# Editing an antibody Fv against a UPF0033 protein

The target is a UPF0033 domain-containing protein from Thiotrichales: MKELNLERLLCPMPVIKTQNMLKTMSSGELLKVICTDPGTMYDIPAWCKVNDYKLVESKEIDTKFEFTIGVK

The starting Fv, with heavy (HC) and light (LC) chains each numbered sequentially: VH: EVQLVESGGGLVQPGRSLKLSCLASGSTSGIQGMKWIRQAPGKGLEWVASIYTEGDKTYYADTVKGRFTISRDNARNTLYLQMTSLRSEDTALYYCAADLESPKPGKLEFWGPGTVVTVSS VL: EIVLTQSPTTMAASPGEKVTLNCLASSSVIFITWYQQKSGASPKLWIYGTRTLLSGVPNRFSGSGSGTSYSLAISSMEAEDVATYYCLHISLSLIETFGAGTKLELK

Modelled complex:
């Protein structure tokens, strides 16, 4: 599973970098994204819904936000 | 804590050039992006240009593209806006703003008081 | 390009009233940012990511919306809330567009 560390990046950069990574990935692959900007808890799920990517999991651990995103 | 102070505004004739500076002081190492926003007298806010520390990528409003250049001198903690071919429509108070993450998670944004540019014959 | 239409242009509210300011995008967007600007002062970032309040912003403020329709709400108007509020869209190409603003006054 590929991992993308976006800690300390501020909105909107986490969404931009997530989009760029997912576009290089093949169907069935999973991407784990790690963020610290609390705005990402809304932005990443909203982006996934609009762009038809599967948000497999989102969770907050300590002060970090983790997202698992599937390419269809 | 970041403080921003703009300078370089003044009265200029149409077609002339002007360079604005924005000096950043305080805890500046966390700045991820800086931008210029302007406000014409009695009007709303208009974004002018941005520069992001990653890759020194620059972005411009269509109204200024080709005429204005945003740049940054990291050694001097100074943001610049080089303006050329000035028009009366460029008359405004020009603000500098900087985005950074505080020690507490979340975005912070600091603004200067602005510098006045007047383009008139 | 995205056009943001703020309504109403001007609004007056009495202390304690609920206030809702609207921002309508010309096409669907993912999130909206809000600024507060008091007369004679620099703007302040107020809400980003549609609903995330900046540190120091009173909890009576909230942001909401999706698609084309977004709002900033104040649960109970206070005198210090008198200001002009701007919505802002930042595209994924990092192009920024402000709305024209809503002036909030005390009744």
């Amino acid at each position: 599973m590929k991992e993308l560390n976006l800690e300390r990046l501020l909105c909107p950069m986490p969404v931009i970098k997530t989009q760029n990574m997912l576009k290089t990935m093949s169907s069935g692959e999973l991407l784990k994204v790690i963020c610290t900007d609390p705005g990402t808890m809304y932005d990443i799920p909203a982006w996934c819904k609009v762009n038809d990517y599967k948000l497999v999991e989102s969770k907050e651990i300590d002060t970090k936000f983790e997202f698992t995103i599937g390419v269809k | 804590e970041v403080q921003l102070v703009e300078s370089g505004g003044g009265l200029v004739q149409p077609g002339r050039s002007l360079k604005l500076s924005c000096l950043a002081s305080g805890s500046t190492s966390g700045i991820q992006g800086m931008k210029w926003i302007r406000q014409a007298p009695g009007k709303g806010l208009e974004w002018v240009a941005s520069i992001y520390t990653e890759g020194d990528k620059t972005y411009y409003a269509d109204t200024v593209k080709g005429r204005f250049t945003i740049s940054r001198d990291n050694a001097r903690n100074t943001l610049y806006l080089q303006m050329t071919s000035l028009r009366s429509e460029d008359t405004a108070l020009y603000y500098c703003a900087a985005d950074l993450e505080s020690p507490k998670p979340g975005k912070l944004e600091f603004w200067g008081p602005g510098t006045v540019v007047t383009v008139s014959s | 390009e995205i056009v943001l239409t703020q309504s109403p242009t001007t609004m007056a509210a009495s202390p304690g009233e609920k206030v809702t300011l609207n921002c309508l995008a010309s096409s669907s967007v993912i999130f909206i940012t809000w600024y507060q600007q008091k007369s004679g002062a620099s703007p302040k970032l107020w809400i980003y990511g549609t609903r995330t309040l900046l540190s120091g912003v009173p909890n009576r403020f909230s942001g909401s919306g999706s698609g084309t329709s977004y709002s900033l709400a104040i649960s109970s108007m206070e005198a210090e809330d008198v200001a002009t509020y701007y919505c802002l869209h930042i595209s994924l190409s990092l192009i920024e567009t402000f709305g024209a603003g809503t002036k909030l006054e005390l009744k």

Every structure and every effect on binding here is a computed prediction, not a measurement.

## HC Lys107Tyr and LC Ile90Phe

Q: Would HC Lys107Tyr with LC Ile90Phe strengthen the grip of our parent, the starting Fv?

A: No, the predicted grip is far weaker, so the parent stays. In CDR-H3, Lys107 lies against target Leu10 and hydrogen-bonds to the Cys11 backbone, while LC Ile90 meets target Pro12. Two aromatic rings may crowd this stretch, though the candidate has no reliable pose to inspect.

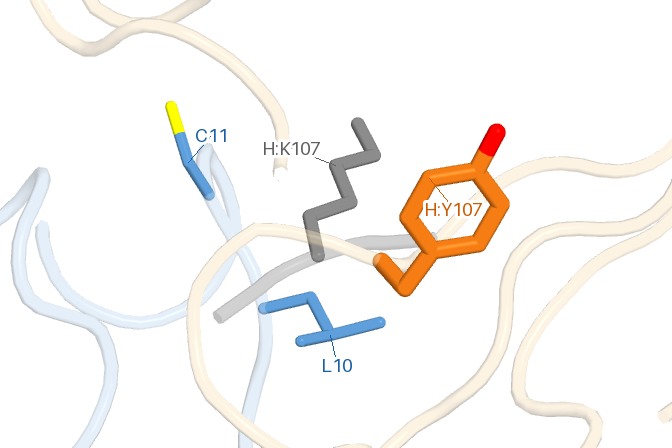
HC Lys107Tyr overlaid on the parent's pose, with the old side chain gray, the new one orange, and target Leu10 and Cys11 blue. Dashes in these pictures mark polar contacts in a single prediction; the text follows the consensus of the predictions, so the two can differ.

## LC Tyr48Asp and Leu94Ile

Q: How would LC Tyr48Asp with Leu94Ile change the interaction?

A: It is predicted to weaken greatly, and neither edit is kept. LC Tyr48, a framework residue, covers target Cys11 and Asp37 and hydrogen-bonds to the latter. Leu94 in CDR-L3 contacts target Pro12, Met13 and Ile16. The new placement is uncertain, but aspartate could repel target Asp37, and isoleucine's branching could fit less well.

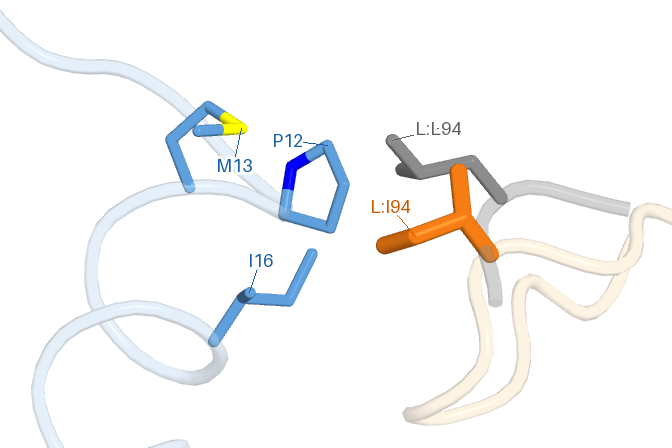
LC Leu94Ile beside target Pro12, Met13 and Ile16.

## HC Asp99Gly and Lys107Pro

Q: True or false: the candidate with HC Asp99Gly and Lys107Pro binds about as well as the parent?

A: False; its computed binding is far worse, and we drop it. HC Asp99 only grazes target Leu10, whereas HC Lys107 holds that loop closely. Glycine and proline could both reshape CDR-H3, but no dependable structure confirms this.

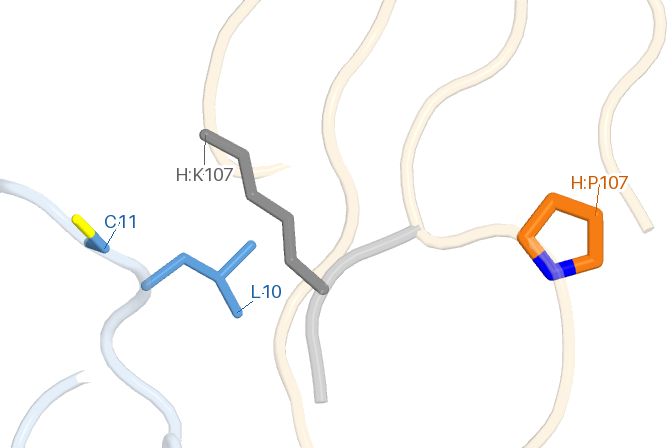
HC Lys107Pro overlaid on the parent's pose, near target Leu10 and Cys11.

## HC Leu100Ser and Pro105Leu

Q: Do HC Leu100Ser and Pro105Leu make a better or a worse binder?

A: A much worse one, by prediction, so the parent stands. Both CDR-H3 residues make only glancing contacts, Leu100 with target Leu10 and Pro105 with target Thr36 and Pro38. These hardly explain why the candidate loses a clear binding position.

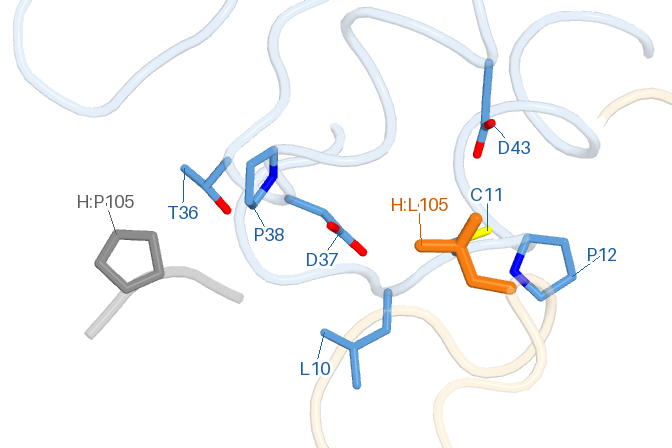
HC Pro105Leu overlaid on the parent's pose, with target residues including Leu10, Thr36 and Pro38.

## HC Glu54Gly and LC Ile30Pro

Q: Would HC Glu54Gly with LC Ile30Pro tighten the hold on the target?

A: No, the modelled hold loosens sharply, and both edits are discarded. Glu54 in CDR-H2 forms a salt bridge with target Lys17, and Ile30 in CDR-L1 rests on target Ala46 and Trp47. Glycine removes the charge, and proline constrains the backbone. With the pose unresolved, either could be responsible.

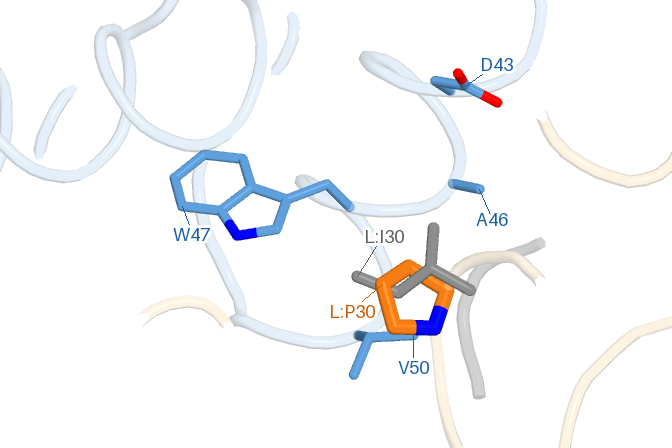
LC Ile30Pro near target Asp43, Ala46, Trp47 and Val50.

## HC Glu54Arg and Gly106Leu

Q: What would HC Glu54Arg with Gly106Leu do to the interaction?

A: The prediction is a large weakening, so we keep the parent. Arginine brings a positive charge toward target Lys17, while leucine adds bulk where HC Gly106 skims target Leu10 and Pro38. Repulsion and crowding are plausible, but the candidate cannot be placed reliably.

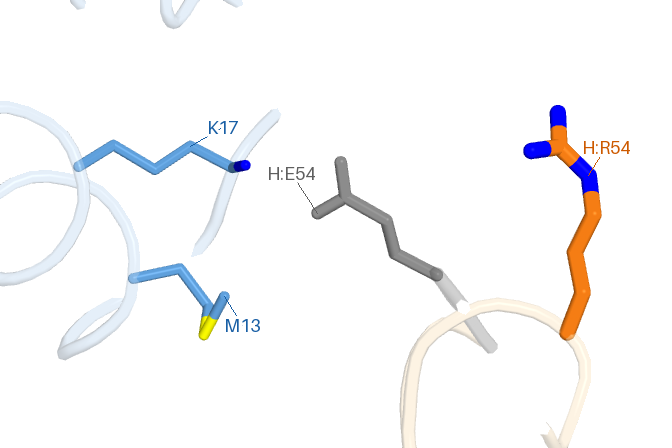
HC Glu54Arg overlaid on the parent's pose, near target Met13 and Lys17.

## HC Pro105Ala

Q: The HC Pro105Ala candidate and the parent bind about equally. True or false?

A: False; the candidate is predicted to bind far worse and is set aside. This edit alone leaves the pose uncertain, although the proline only brushes target Thr36 and Pro38. Backbone shape may matter more here than side-chain contact.

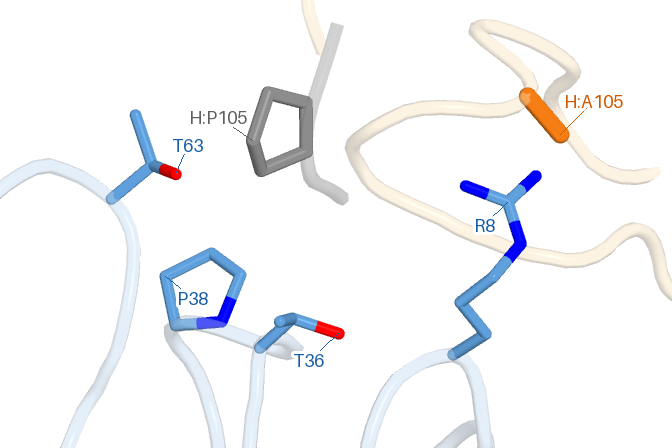
HC Pro105Ala overlaid on the parent's pose, near target Arg8, Thr36, Pro38 and Thr63.

## LC Leu94Asp

Q: Can you judge whether LC Leu94Asp gives a better or a worse binder?

A: A far worse one, as computed, and the parent remains. Leucine sits on the nonpolar patch of target Pro12, Met13 and Ile16, and no convincing pose emerges with aspartate. Burying a charge there probably costs hydration without supplying a partner.

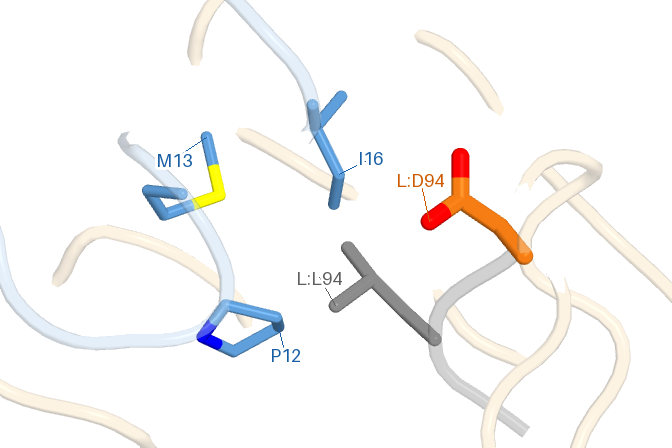
LC Leu94Asp beside target Pro12, Met13 and Ile16.

## LC Thr52Asn

Q: Would LC Thr52Asn strengthen the grip?

A: No, predicted binding falls steeply, and the edit is dropped. Thr52 in CDR-L2 lightly touches target Pro38 and Gly39. Asparagine replaces its methyl and hydroxyl with an amide, but the new pose is uncertain, and such faint contacts do not explain the loss.

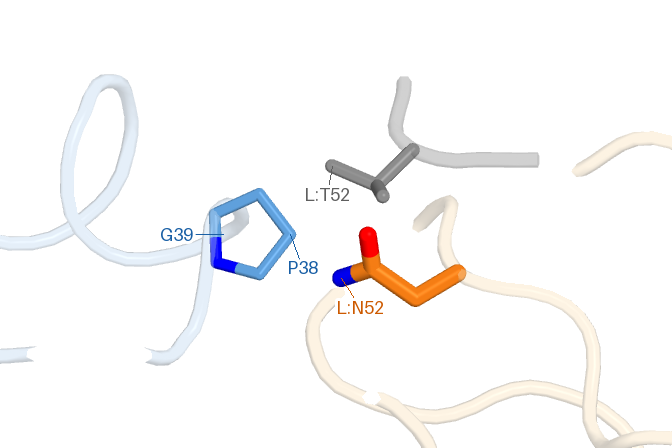
LC Thr52Asn beside target Pro38 and Gly39.

## HC Pro105Phe

Q: How would HC Pro105Phe change the interaction?

A: It is expected to weaken it greatly, leaving the parent in place. A large ring might extend the slight contact with target Thr36 and Pro38, yet no clear pose results. Since small alanine also fares badly, loop conformation seems a likelier cause than size alone.

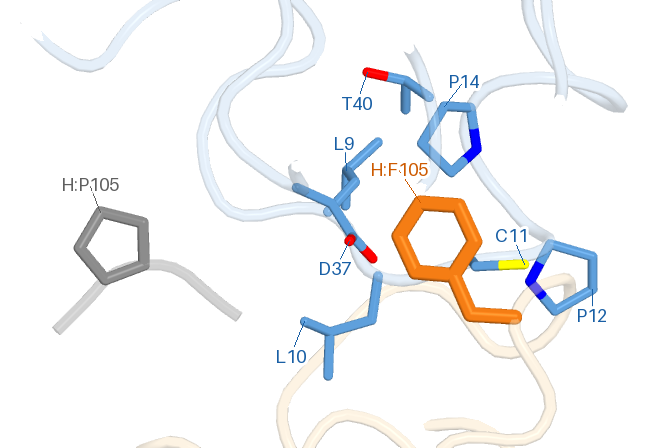
HC Pro105Phe overlaid on the parent's pose, with target residues including Leu10, Cys11 and Asp37.

## HC Glu101Gly and LC Tyr48His

Q: True or false: HC Glu101Gly with LC Tyr48His leaves binding about where it is?

A: False; modelled binding is worse, and neither edit carries forward. LC His48 keeps the hydrogen bond to target Asp37 but loses tyrosine's packing against Cys11 and Asp37. HC Gly101 scarcely reaches target Arg8 and Leu10, where glutamate makes close contact.

The pose also shifts. HC Gln32 loses its packing and backbone hydrogen bond to target Leu10, and HC Lys107 stops resting on that leucine. New contacts join HC Pro103 to target Arg8, HC Leu108 to target Leu10, and LC Ile30 to target Asp43, apparently without compensating.

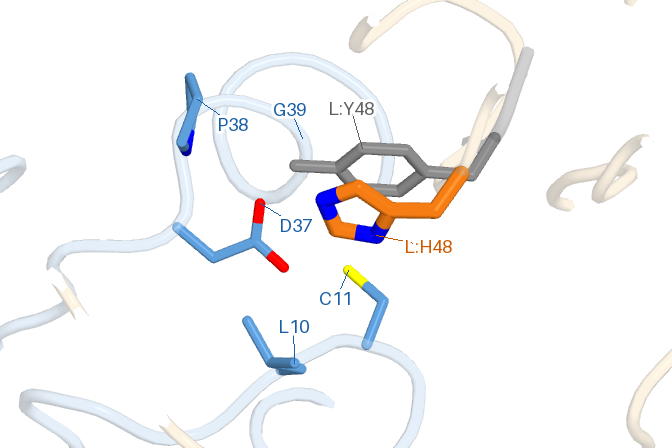
LC Tyr48His among target Leu10, Cys11, Asp37, Pro38 and Gly39.

## LC Ile30Pro and Tyr48Gln

Q: Do LC Ile30Pro and Tyr48Gln turn this into a better or a worse binder?

A: A far worse one in the prediction, so both are rejected. Glutamine can hydrogen-bond but has no ring to lay over target Cys11 and Asp37, and proline may disturb the contact with target Ala46 and Trp47. No trustworthy pose emerges, and the two effects cannot be separated.

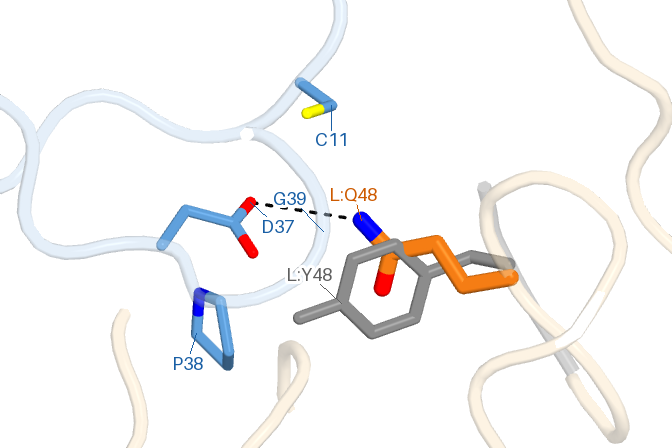
LC Tyr48Gln near target Cys11, Asp37, Pro38 and Gly39.

## HC Gln32Asn and LC Gly49Phe

Q: Would HC Gln32Asn with LC Gly49Phe improve the hold?

A: No, the computed hold is much weaker, and the parent stays. Gln32 in CDR-H1 hydrogen-bonds to the backbone of target Arg8 and Leu10, which the shorter asparagine may not reach. Gly49 in CDR-L2 skirts target Tyr42 and Asp43, where a ring may not fit. The candidate's placement is too uncertain to check either idea.

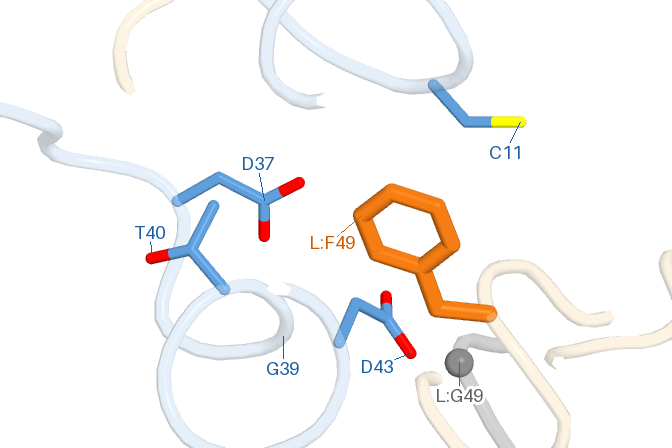
LC Gly49Phe near target Cys11, Asp37, Gly39, Thr40 and Asp43.

## HC Gly55Glu

Q: How would HC Gly55Glu affect the interaction?

A: It is predicted to strengthen it, and this candidate becomes the parent. Neither residue at this CDR-H2 position contacts the target consistently. Elsewhere, LC Ile90 loses its packing with target Pro12, as does LC Leu94 with target Met13. The contacts do not explain the gain.

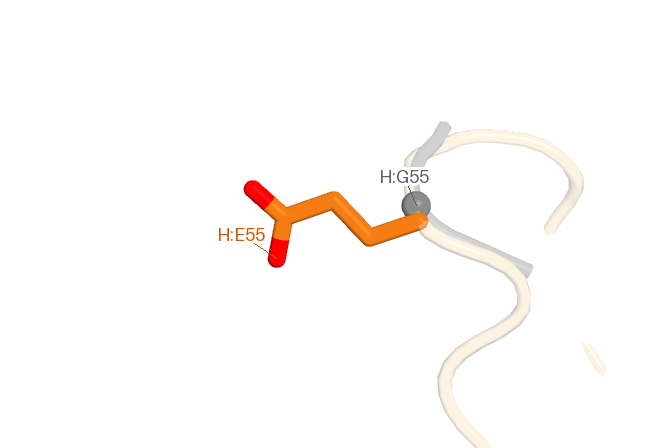
HC Gly55Glu, with no target residue close enough to draw.

## HC Pro105Gly and Gly106Arg

Q: The candidate with HC Pro105Gly and Gly106Arg binds about as well as the new parent. True or false?

A: False; it is predicted to bind better, and both edits join the parent. Beforehand, HC Pro105 grazes target Pro38, and HC Gly106 skims target Leu10, Asp37 and Pro38. Now HC Gly105 brushes target Leu10 and Thr36 through Pro38, while HC Arg106 settles against Pro38. HC Glu101 also gains a salt bridge to target Arg8.

Glycine may permit a turn that alanine, leucine and phenylalanine disfavor, with arginine supplying a long packing surface. Neither edit is tested alone, so the credit belongs to the pair.

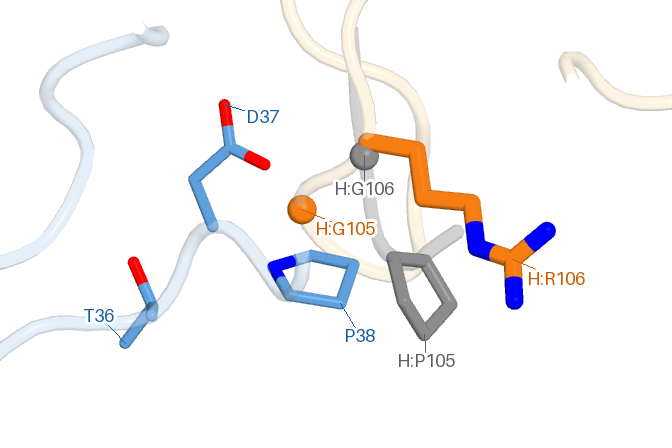
HC Pro105Gly and Gly106Arg beside target Thr36, Asp37 and Pro38.

## HC Glu101Pro and Ser102Asp

Q: Would you expect a better or a worse binder from HC Glu101Pro with Ser102Asp?

A: A better one, by prediction, and both edits are kept. HC Pro101 gives up the salt bridge but still lies against target Arg8 and Leu10. Where HC Ser102 has no consistent contact, Asp102 hydrogen-bonds through its backbone to target Arg8, as HC Pro103 now does too. HC Gln32 adds contact with target Leu9. Together, the edits may shape CDR-H3 so that its backbone faces the target's arginine.

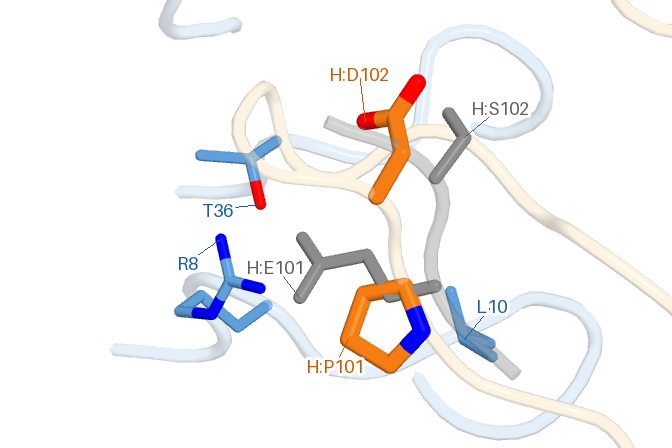
HC Glu101Pro and Ser102Asp near target Arg8, Leu10 and Thr36.

## What this target wants from a binder

The best design carries HC Gly55Glu, Glu101Pro, Ser102Asp, Pro105Gly and Gly106Arg, with LC unchanged. It has a confidently modelled interface and is predicted to bind far better than the start.

Its sequence is: VH: EVQLVESGGGLVQPGRSLKLSCLASGSTSGIQGMKWIRQAPGKGLEWVASIYTEEDKTYYADTVKGRFTISRDNARNTLYLQMTSLRSEDTALYYCAADLPDPKGRKLEFWGPGTVVTVSS VL: EIVLTQSPTTMAASPGEKVTLNCLASSSVIFITWYQQKSGASPKLWIYGTRTLLSGVPNRFSGSGSGTSYSLAISSMEAEDVATYYCLHISLSLIETFGAGTKLELK

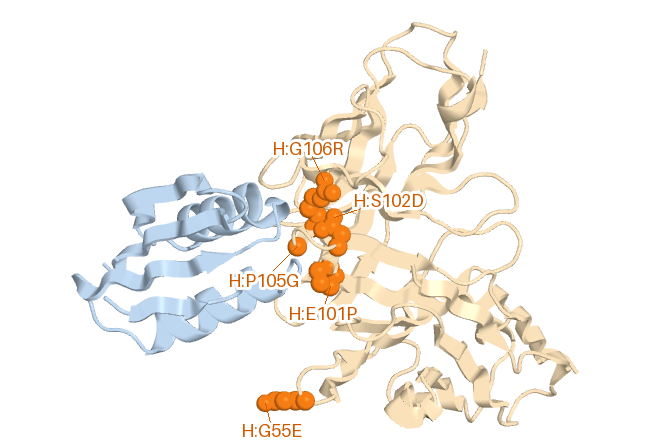
The final complex, with the target pale blue, the binder pale orange, and side chains that differ from the start as orange spheres.

Along the target's Arg8 to Cys11 loop, the predictions favor close packing combined with backbone hydrogen bonds. The long polar side chains of HC Gln32 and Lys107 reach the target's backbone, while HC Pro101 packs against the loop and the backbone of HC Asp102 and Pro103 engages target Arg8. They also favor HC Gly105 paired with Arg106 at target Pro38, and acidic HC Glu54 opposite target Lys17. HC Glu55 helps for reasons that remain unclear.

On LC, the favored design keeps aromatic Tyr48 over target Cys11 and Asp37, and Phe31 against target Pro12, Tyr42 and Asp43. Nonpolar LC Ile30 covers target Ala46 and Trp47, and LC Leu92 and Leu94 meet target Ile16. LC Thr52 rests on target Pro38 and Gly39.

The single edits argue against aspartate at LC 94, asparagine at LC 52, and alanine or phenylalanine at HC 105. Paired edits warn, less specifically, against replacing HC Gln32, Glu54 or Lys107, or LC Ile30 or Tyr48. Overall, the predictions favor preserving these contacts while refining CDR-H3, where even a residue with little contact can matter greatly.